# Reading a minibinder interface on a deazaflavin-dependent oxidoreductase

The chemical problem at this site is its mixed character. A binder has to satisfy basic side chains and exposed backbone groups, cover a nonpolar stretch beside them, and fit a rim that carries both charges. The target is a nitroreductase family deazaflavin-dependent oxidoreductase from Fodinicola feengrottensis, and the binder is a helical protein of 69 residues. Every structure and binding change here is a computational prediction, not an observation.

Target sequence: MTSARTTARSRVDPFKGAPLVLVHHVGAKSGKERIAPLAYDIDGDNVIIIASKGGTPENPAWFHNLVANPDTKIELGPDVIEVTAEPLTEGEERARLYQQMADKMPNFHEYQKNTDRLIPVVVLHRK

Starting binder: DFEGLDEDDIGYIEDMVFNMFDFMEPELAKEMKENGFSEEEKQEVFDKLNEIKKGVLKFFDDLLEEARQ

Modelled complex:
């Protein structure tokens, strides 16, 4: 009988229907490993995340943690992928990727308008 | 417990609160569009939401200051 195995753990997505990635990051001071559930985009083989913090003037804690410890892993559906995080805080590539994300999720257009900081884009390069 | 939270704990909790807005706001915008909200009415809703975000941000800033002492 394999029915119990076929009903075993599907990954529960609390944001059902949303494009969600689970990003592991390490507390820069405490060393604690955390998981950030984030909206994402794809660019070639890379996963793209945005340090928007809802359009507030501050970068999220996970951004600082990824800058401090860029080699980590992400969970994309059932897949666990080792990545290296590359922060883009300015420049044409940041602008291109931000626009690409905002075209799909228009709230990101409003976030950039709400703050003077240039909202970072983080490129997650598959290892 | 709550009083045992360090700066990394507080930052993590704050991130989770703000991550929620990234998923909620597109659904809110879609609902307002489907219900025929004017651009002015939509802006009023998002202005109120931005005021809530400011209050949330101040709350966590105060907690971070306490944790640093």

The binder's first helix runs from the target's K29–R34 segment, across target P37 and L38, to target N107 and Y111. Its second helix lies against the target's K53–E58 loop. Edits always refer to the binder, and each candidate is built on the reference, the best design so far.

## Candidate 1: D to E at position 6, D to A at 8, D to N at 9, E to V at 25

Judged against the reference, these edits confer greatly diminished predicted binding. The model cannot place the binder reliably, so only the old contacts can guide us. Binder D8 hydrogen-bonds to the backbone of target K29 and S30, D9 pairs with target K32 and R34, and E25 hydrogen-bonds to target Y111. Removing these carboxylates together plausibly undoes both ends of the helix.

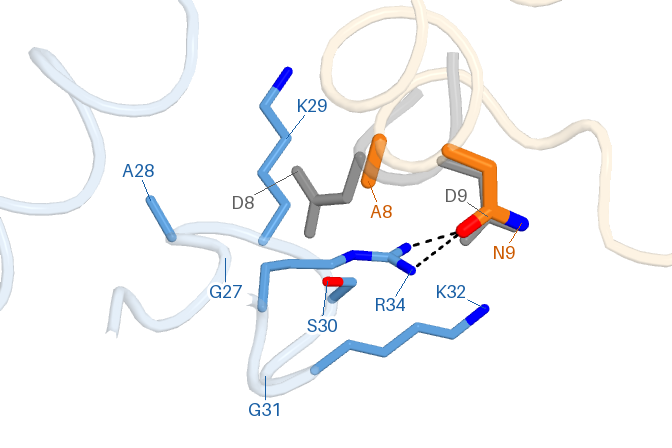
D to A at position 8 and D to N at 9 near target K29, S30, K32 and R34, with old side chains gray, new ones orange and target residues blue. Here and below, any dashes link polar atoms that lie close in one sampled model; some don't hold up in repeat predictions, and the text doesn't count them.

## Candidate 2: E to K at position 44, L to D at 57

The likely effect of this pair is that binding gets much weaker. Position 44 has no lasting contact either way. Binder L57 rests on target T56 and E58; aspartate keeps T56 and gains a salt bridge to target K53, but puts a negative charge beside E58. That repulsion may outweigh the new pairing.

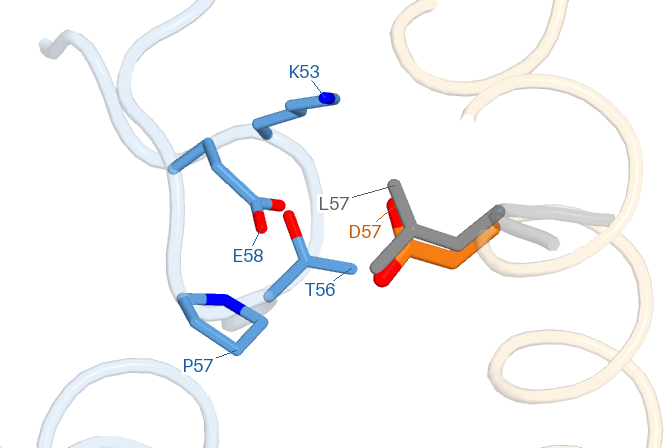
L to D at position 57 beside target K53, T56 and E58.

## Candidate 3: D to Q at position 8, Y to Q at 12, F to W at 23, N to Y at 50

These edits, applied to this binder, yield a far looser binder in the model. Binder Q8 lacks the aspartate's hydrogen bonds, although Q12 keeps the tyrosine's contacts. The larger W23 reaches target F15 but leaves P37 and L38, and binder M16 also comes off target P37. Binder Y50 adds hydrogen bonds to the backbone of target G55 and N114, apparently too little compensation.

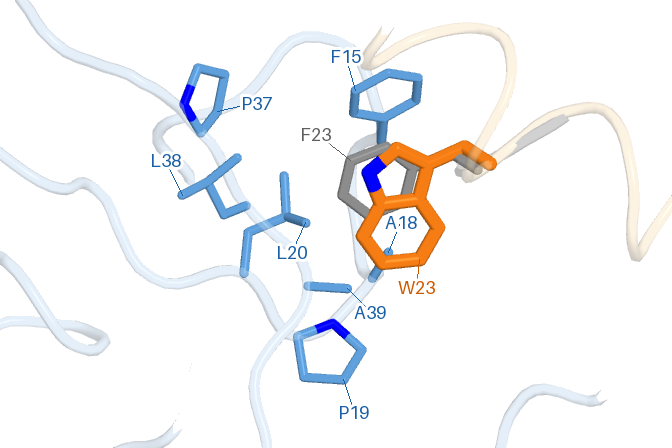
F to W at position 23 among target F15, A18, L20, P37, L38 and A39.

## Candidate 4: D to Q at position 8, Y to F at 12

According to the prediction, this pair makes the binder much worse at holding the target. Binder F12 still lies against target R34 but, lacking a hydroxyl, cannot bond to the backbone of target I35. Binder Q8 holds only target S30, and the salt bridges from binder D6 and E7 disappear. These conservative-looking edits seem to loosen the whole polar cluster.

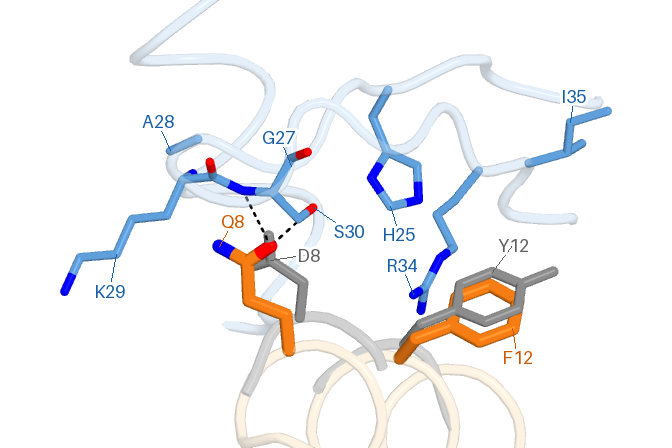
D to Q at position 8 and Y to F at 12 near target K29, S30, R34 and I35.

## Candidate 5: D to Q at position 8, N to V at 19

Introduced into the reference, these edits produce a predicted loss in binding. Binder N19 only grazes the target, whereas valine settles against target P37. However, binder Q8 again misses the backbone of target K29, and binder E7 loses its salt bridge to that lysine. I suspect the glutamine, since the short, charged aspartate is well suited to a loop's backbone NH groups.

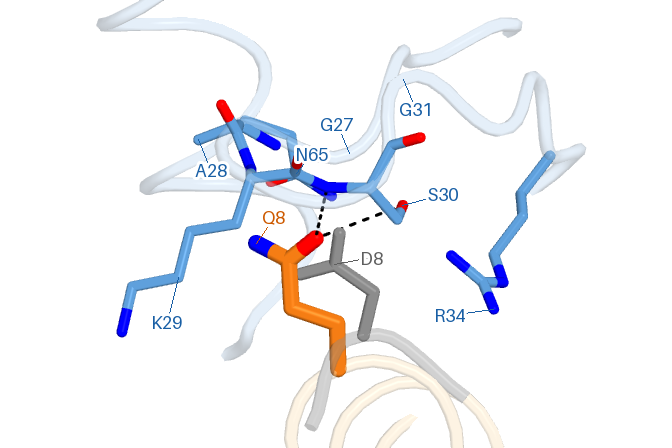
D to Q at position 8 against target G27, K29 and S30.

## Candidate 6: G to A at position 11, F to D at 21

With these edits, the binder appears in the model to bind much less tightly. No dependable complex emerges. Binder G11 merely brushes target A61, and F21 brushes target N107 and Y111, so the contacts explain little. The phenylalanine might support the binder's own fold.

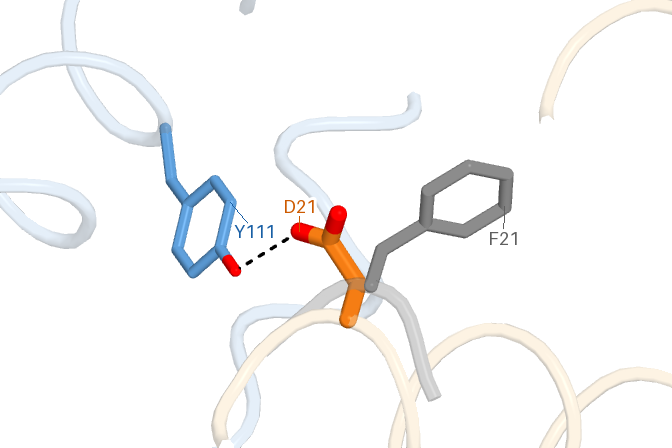
F to D at position 21 near target Y111.

## Candidate 7: E to D at position 7, F to Y at 18, F to K at 23, D to E at 61

Judged against the reference, this set confers sharply diminished predicted binding. The binder's placement becomes uncertain. Most of the edits are mild, but binder F23 normally covers target A18, L20, P37, L38 and A39. A lysine there would be costly to bury, which makes it the leading suspect.

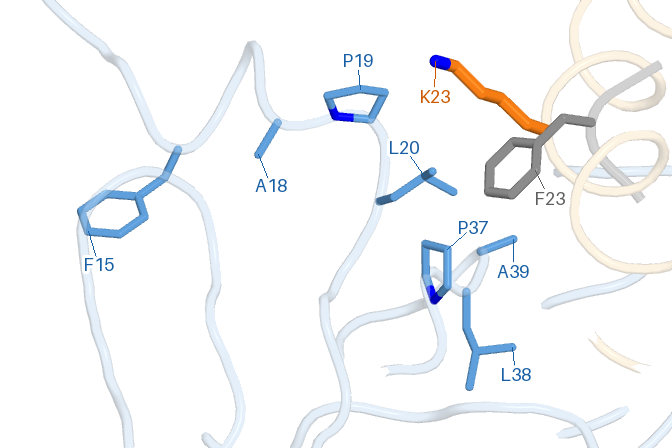
F to K at position 23 facing target A18, L20, P37, L38 and A39.

## Candidate 8: N to I at position 19, N to K at 50

The likely effect of this pair is that binding gets stronger. Where binder N19 only skims target A36, P37, L38 and W62, isoleucine packs against P37 and L38, matching nonpolar surface with nonpolar surface. The long K50 side chain likewise turns a glancing contact with target N114 into packing. Either could contribute, and both carry forward in the new reference.

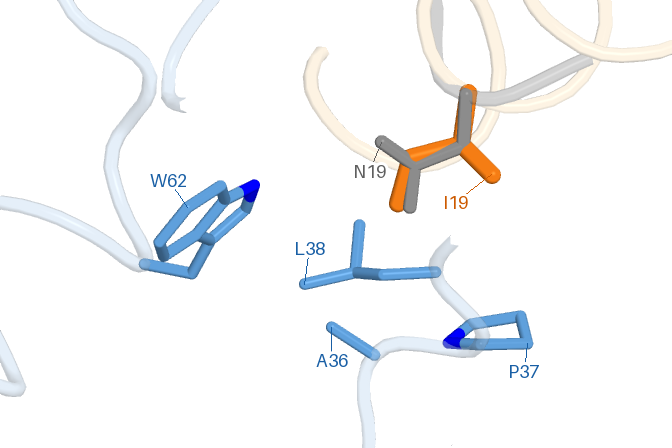
N to I at position 19 beside target A36, P37, L38 and W62.

## Candidate 9: D to E at position 6, Y to E at 12, E to Y at 14, E to L at 25

These edits, applied to this binder, yield a much looser binder by prediction. The model finds no convincing arrangement. The edits remove the binder tyrosine that holds target R34 and I35, the glutamate paired with target K53, and the glutamate bonded to target Y111. The cost may be spread along the helix.

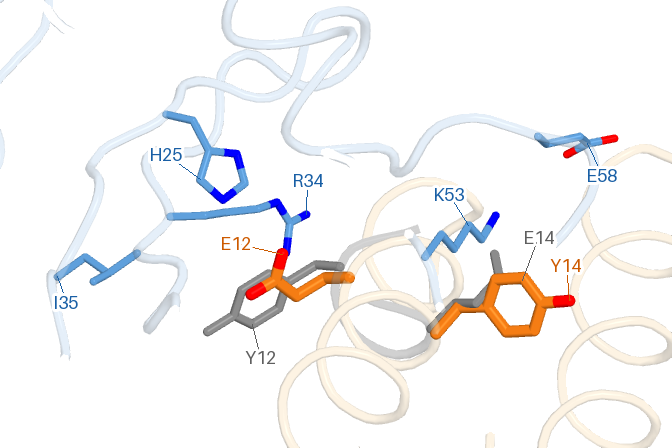
Y to E at position 12 and E to Y at 14 near target R34, I35, K53 and E58.

## Candidate 10: M to L at position 16, I to N at 19

According to the prediction, this pair makes the binder far worse at holding the target. Binder L16 contacts target P37 much as methionine does, while N19 gives up the packing on target P37 and L38. This supports a nonpolar residue at position 19, although leucine's branched shape could also carry a cost.

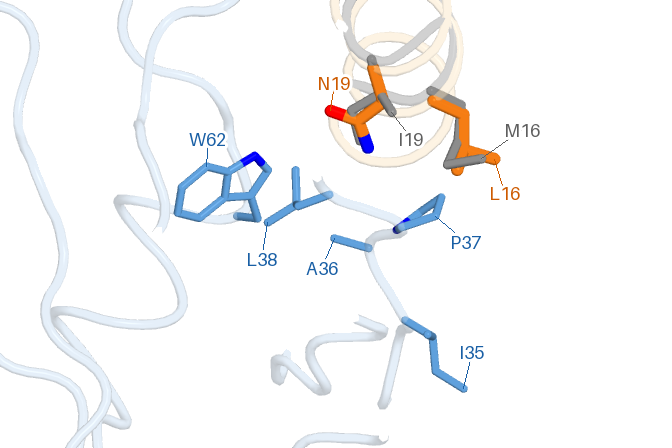
I to N at position 19 and M to L at 16 around target P37, L38 and W62.

## Candidate 11: F to E at position 21, K to N at 50, L to Q at 57, D to G at 61

Introduced into the reference, these edits produce a large predicted loss in binding. The docking is too uncertain to read. The binder gives up the side chains that pack against target N114, T56 and E58, and again has an acid at position 21. Glycine may also destabilize the second helix, offsetting any relief from removing a charge near target E58.

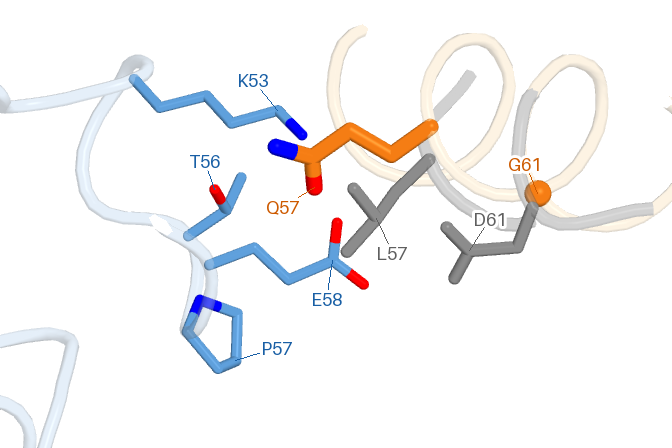
L to Q at position 57 and D to G at 61, overlaid on the reference pose near target K53, T56 and E58.

## Candidate 12: E to W at position 7, D to E at 8, E to D at 14, L to F at 57

With these edits, the binder appears in the model to bind far less tightly. Binder W7 trades a salt bridge with target K29 for packing. Yet E8 adds a bond to the backbone of target A28, D14 still pairs with target K53, and F57 reaches target P57. Elsewhere, binder D6 loses target K32 and binder D22 loses target S52. Local gains may be shifting the helix, but the contacts hardly explain so large a drop.

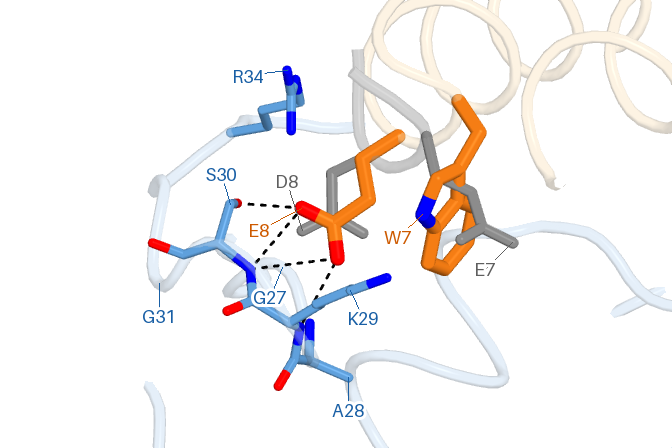
D to E at position 8 and E to W at 7 along target G27, A28, K29 and S30.

## Candidate 13: A to Y at position 29, L to D at 57

Judged against the reference, this pair confers greatly diminished predicted binding. There is no trustworthy pose to inspect. Binder A29 has no persistent target contact to lose, while the aspartate again replaces a leucine lying against target E58. The tyrosine cannot be judged separately.

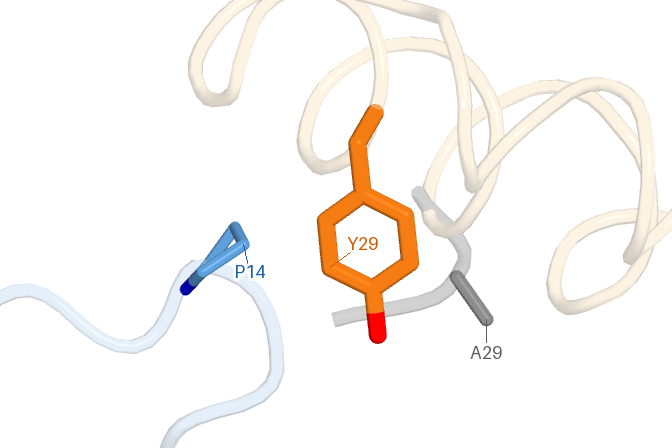
A to Y at position 29, overlaid on the reference pose near target P14.

## Candidate 14: P to A at position 26, F to K at 46

The likely effect of these edits is that binding gets neither stronger nor weaker. Binder A26 loses the proline's packing against target N107, while K46 gains a salt bridge to target E110. The changes may cancel, or both may matter little. The reference stays as it is.

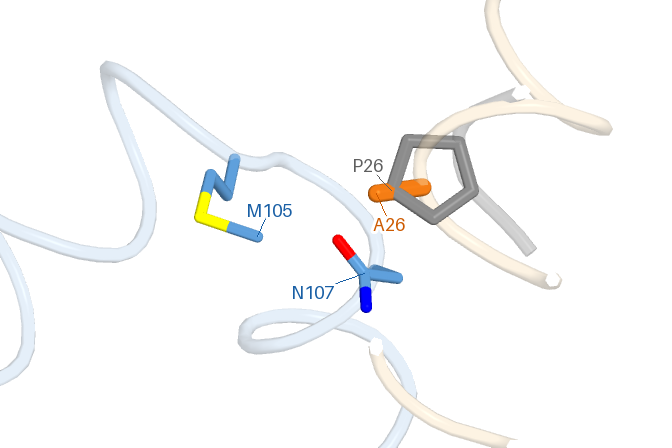
P to A at position 26 near target M105 and N107.

## Candidate 15: F to L at position 2, L to D at 57

This pair, applied to this binder, yields a looser binder in the model. Position 2 makes no sustained contact with either side chain. Binder D57 again pairs with target K53 while sitting close to target E58. With different partner edits it has now accompanied a loss each time, which suggests that the aspartate itself is unfavorable.

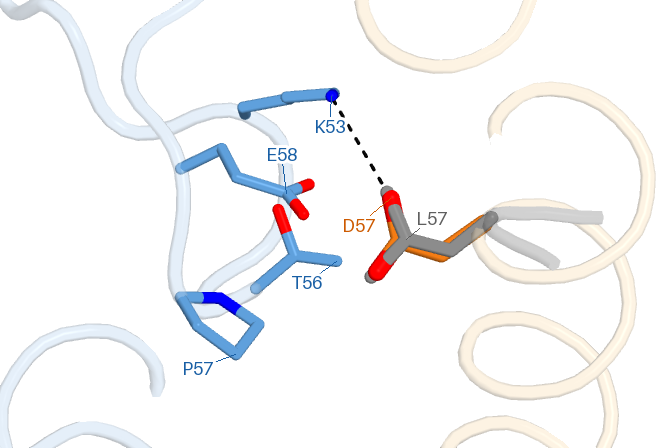
L to D at position 57 with target K53, T56, P57 and E58.

## Candidate 16: I to Q at position 19, F to V at 21

According to the prediction, these edits make the binder much worse at holding the target. Binder Q19 keeps target L38 but loses P37, and returns an amide to a nonpolar patch. Binder V21, like the phenylalanine, scarcely reaches target Y111, so any cost there may lie within the binder.

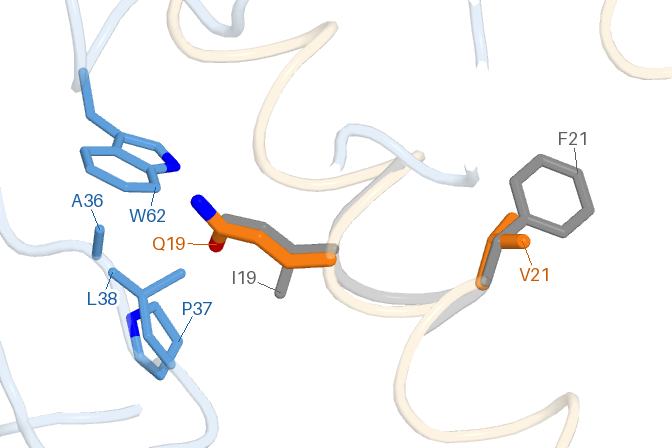
I to Q at position 19 and F to V at 21, shown with target A36, P37, L38 and W62.

## Candidate 17: E to A at position 25, D to S at 61

Introduced into the reference, this pair produces a predicted loss in binding. Binder S61 removes a like charge near target E58, which ought to help. But A25 cannot hydrogen-bond to target Y111, binder D22 loses its bonds to target S52 and N107, and binder Y12 loses target I35. The glutamate may help hold the helix in position.

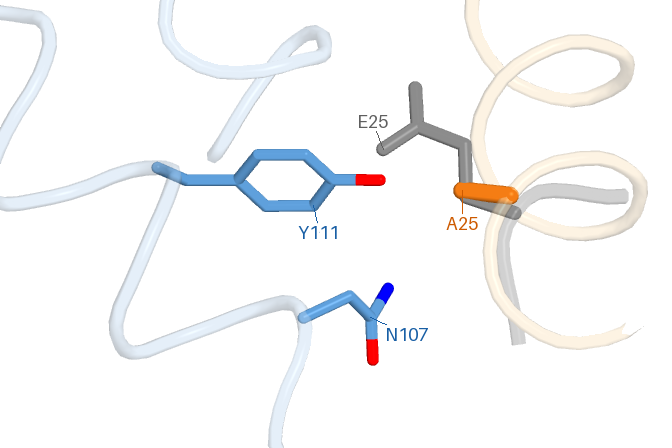
E to A at position 25 near target N107 and Y111.

## Candidate 18: D to E at position 9, G to L at 11, E to V at 25, D to N at 61

With these edits, the binder appears in the model to bind less tightly. Binder L11 packs against target A61, and N61 turns repulsion from target E58 into a hydrogen bond. Against that, E9 lacks the aspartate's salt bridges to target K32 and R34, V25 loses target Y111, and binder D22 and P26 lose their hold on target N107. Once more, replacing E25 coincides with weakened neighboring contacts.

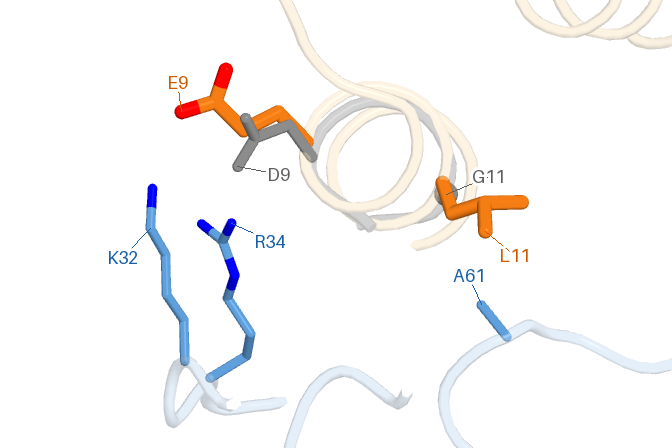
D to E at position 9 and G to L at 11 near target K32, R34 and A61.

## Candidate 19: D to E at position 9, P to S at 26, E to D at 27, A to Y at 29

Judged against the reference, this set confers improved predicted binding. Binder Y29 now lies against target P106, a natural partner for an aromatic ring. Binder E9 pairs with target K32 but not R34, S26 only brushes target M105 and N107, and D27 makes no lasting contact. Elsewhere, binder D22 gains the backbone of target G54 and binder Q43 bonds to target E110, while binder D6 loses its salt bridge and F23 some packing.

The tyrosine is an attractive explanation, but no candidate isolates it. Both E9 and Y29 also occur in earlier losing combinations, so context evidently matters. All four edits carry forward.

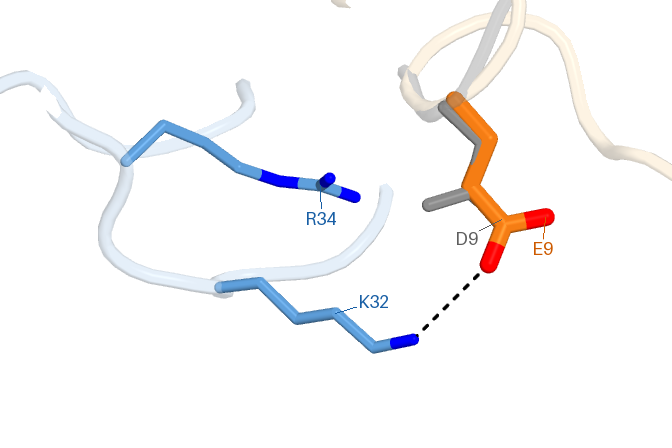
D to E at position 9 beside target K32 and R34.

## The final design and what this target wants

Candidate 19 is the best design overall, with a confidently modelled interface and better predicted binding than the start. It combines its own edits with those of candidate 8.

Final binder: DFEGLDEDEIGYIEDMVFIMFDFMESDLYKEMKENGFSEEEKQEVFDKLKEIKKGVLKFFDDLLEEARQ

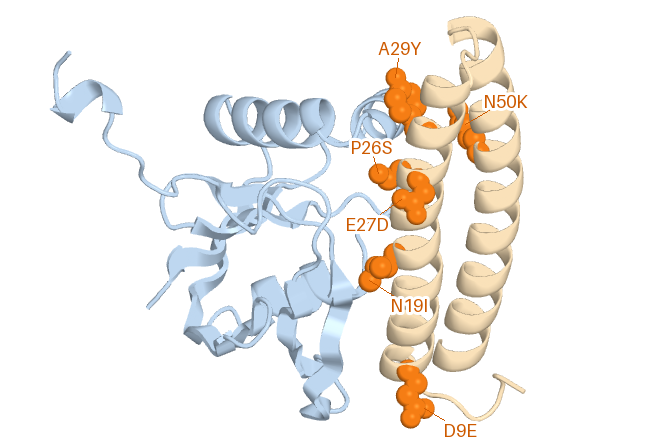
The final complex, with the target pale blue, the binder pale orange and side chains that differ from the start as orange spheres.

The predictions favor a nonpolar center on the first helix. Binder M16, I19 and F23 together cover target L20 and A36–A39. Position 19 does best with isoleucine, and position 23 with phenylalanine rather than tryptophan or lysine.

On either side, they favor precisely placed polar groups. Binder D8 grips the target's K29–S30 backbone, acids at 7, 9 and 14 meet target K29, K32 and K53, and Y12 bonds to target I35. Farther along, binder E25 holds target Y111. Binder D15, bonded to the backbone of target A61 and W62, and D22, bonded to target S52, G54, N107 and Y111, look central but are never edited.

At the edges, the favored design has Y29 against target P106, F18 and L57 against the target's K53–E58 loop, and K50 against target N114. The predictions argue against an acid at 57, an amide at 8 or 19, a nonpolar residue at 25, and replacing F21 despite its slight contact. Because every candidate combines edits, these preferences remain inferences, and a new salt bridge or hydrogen bond is no guarantee of better predicted binding.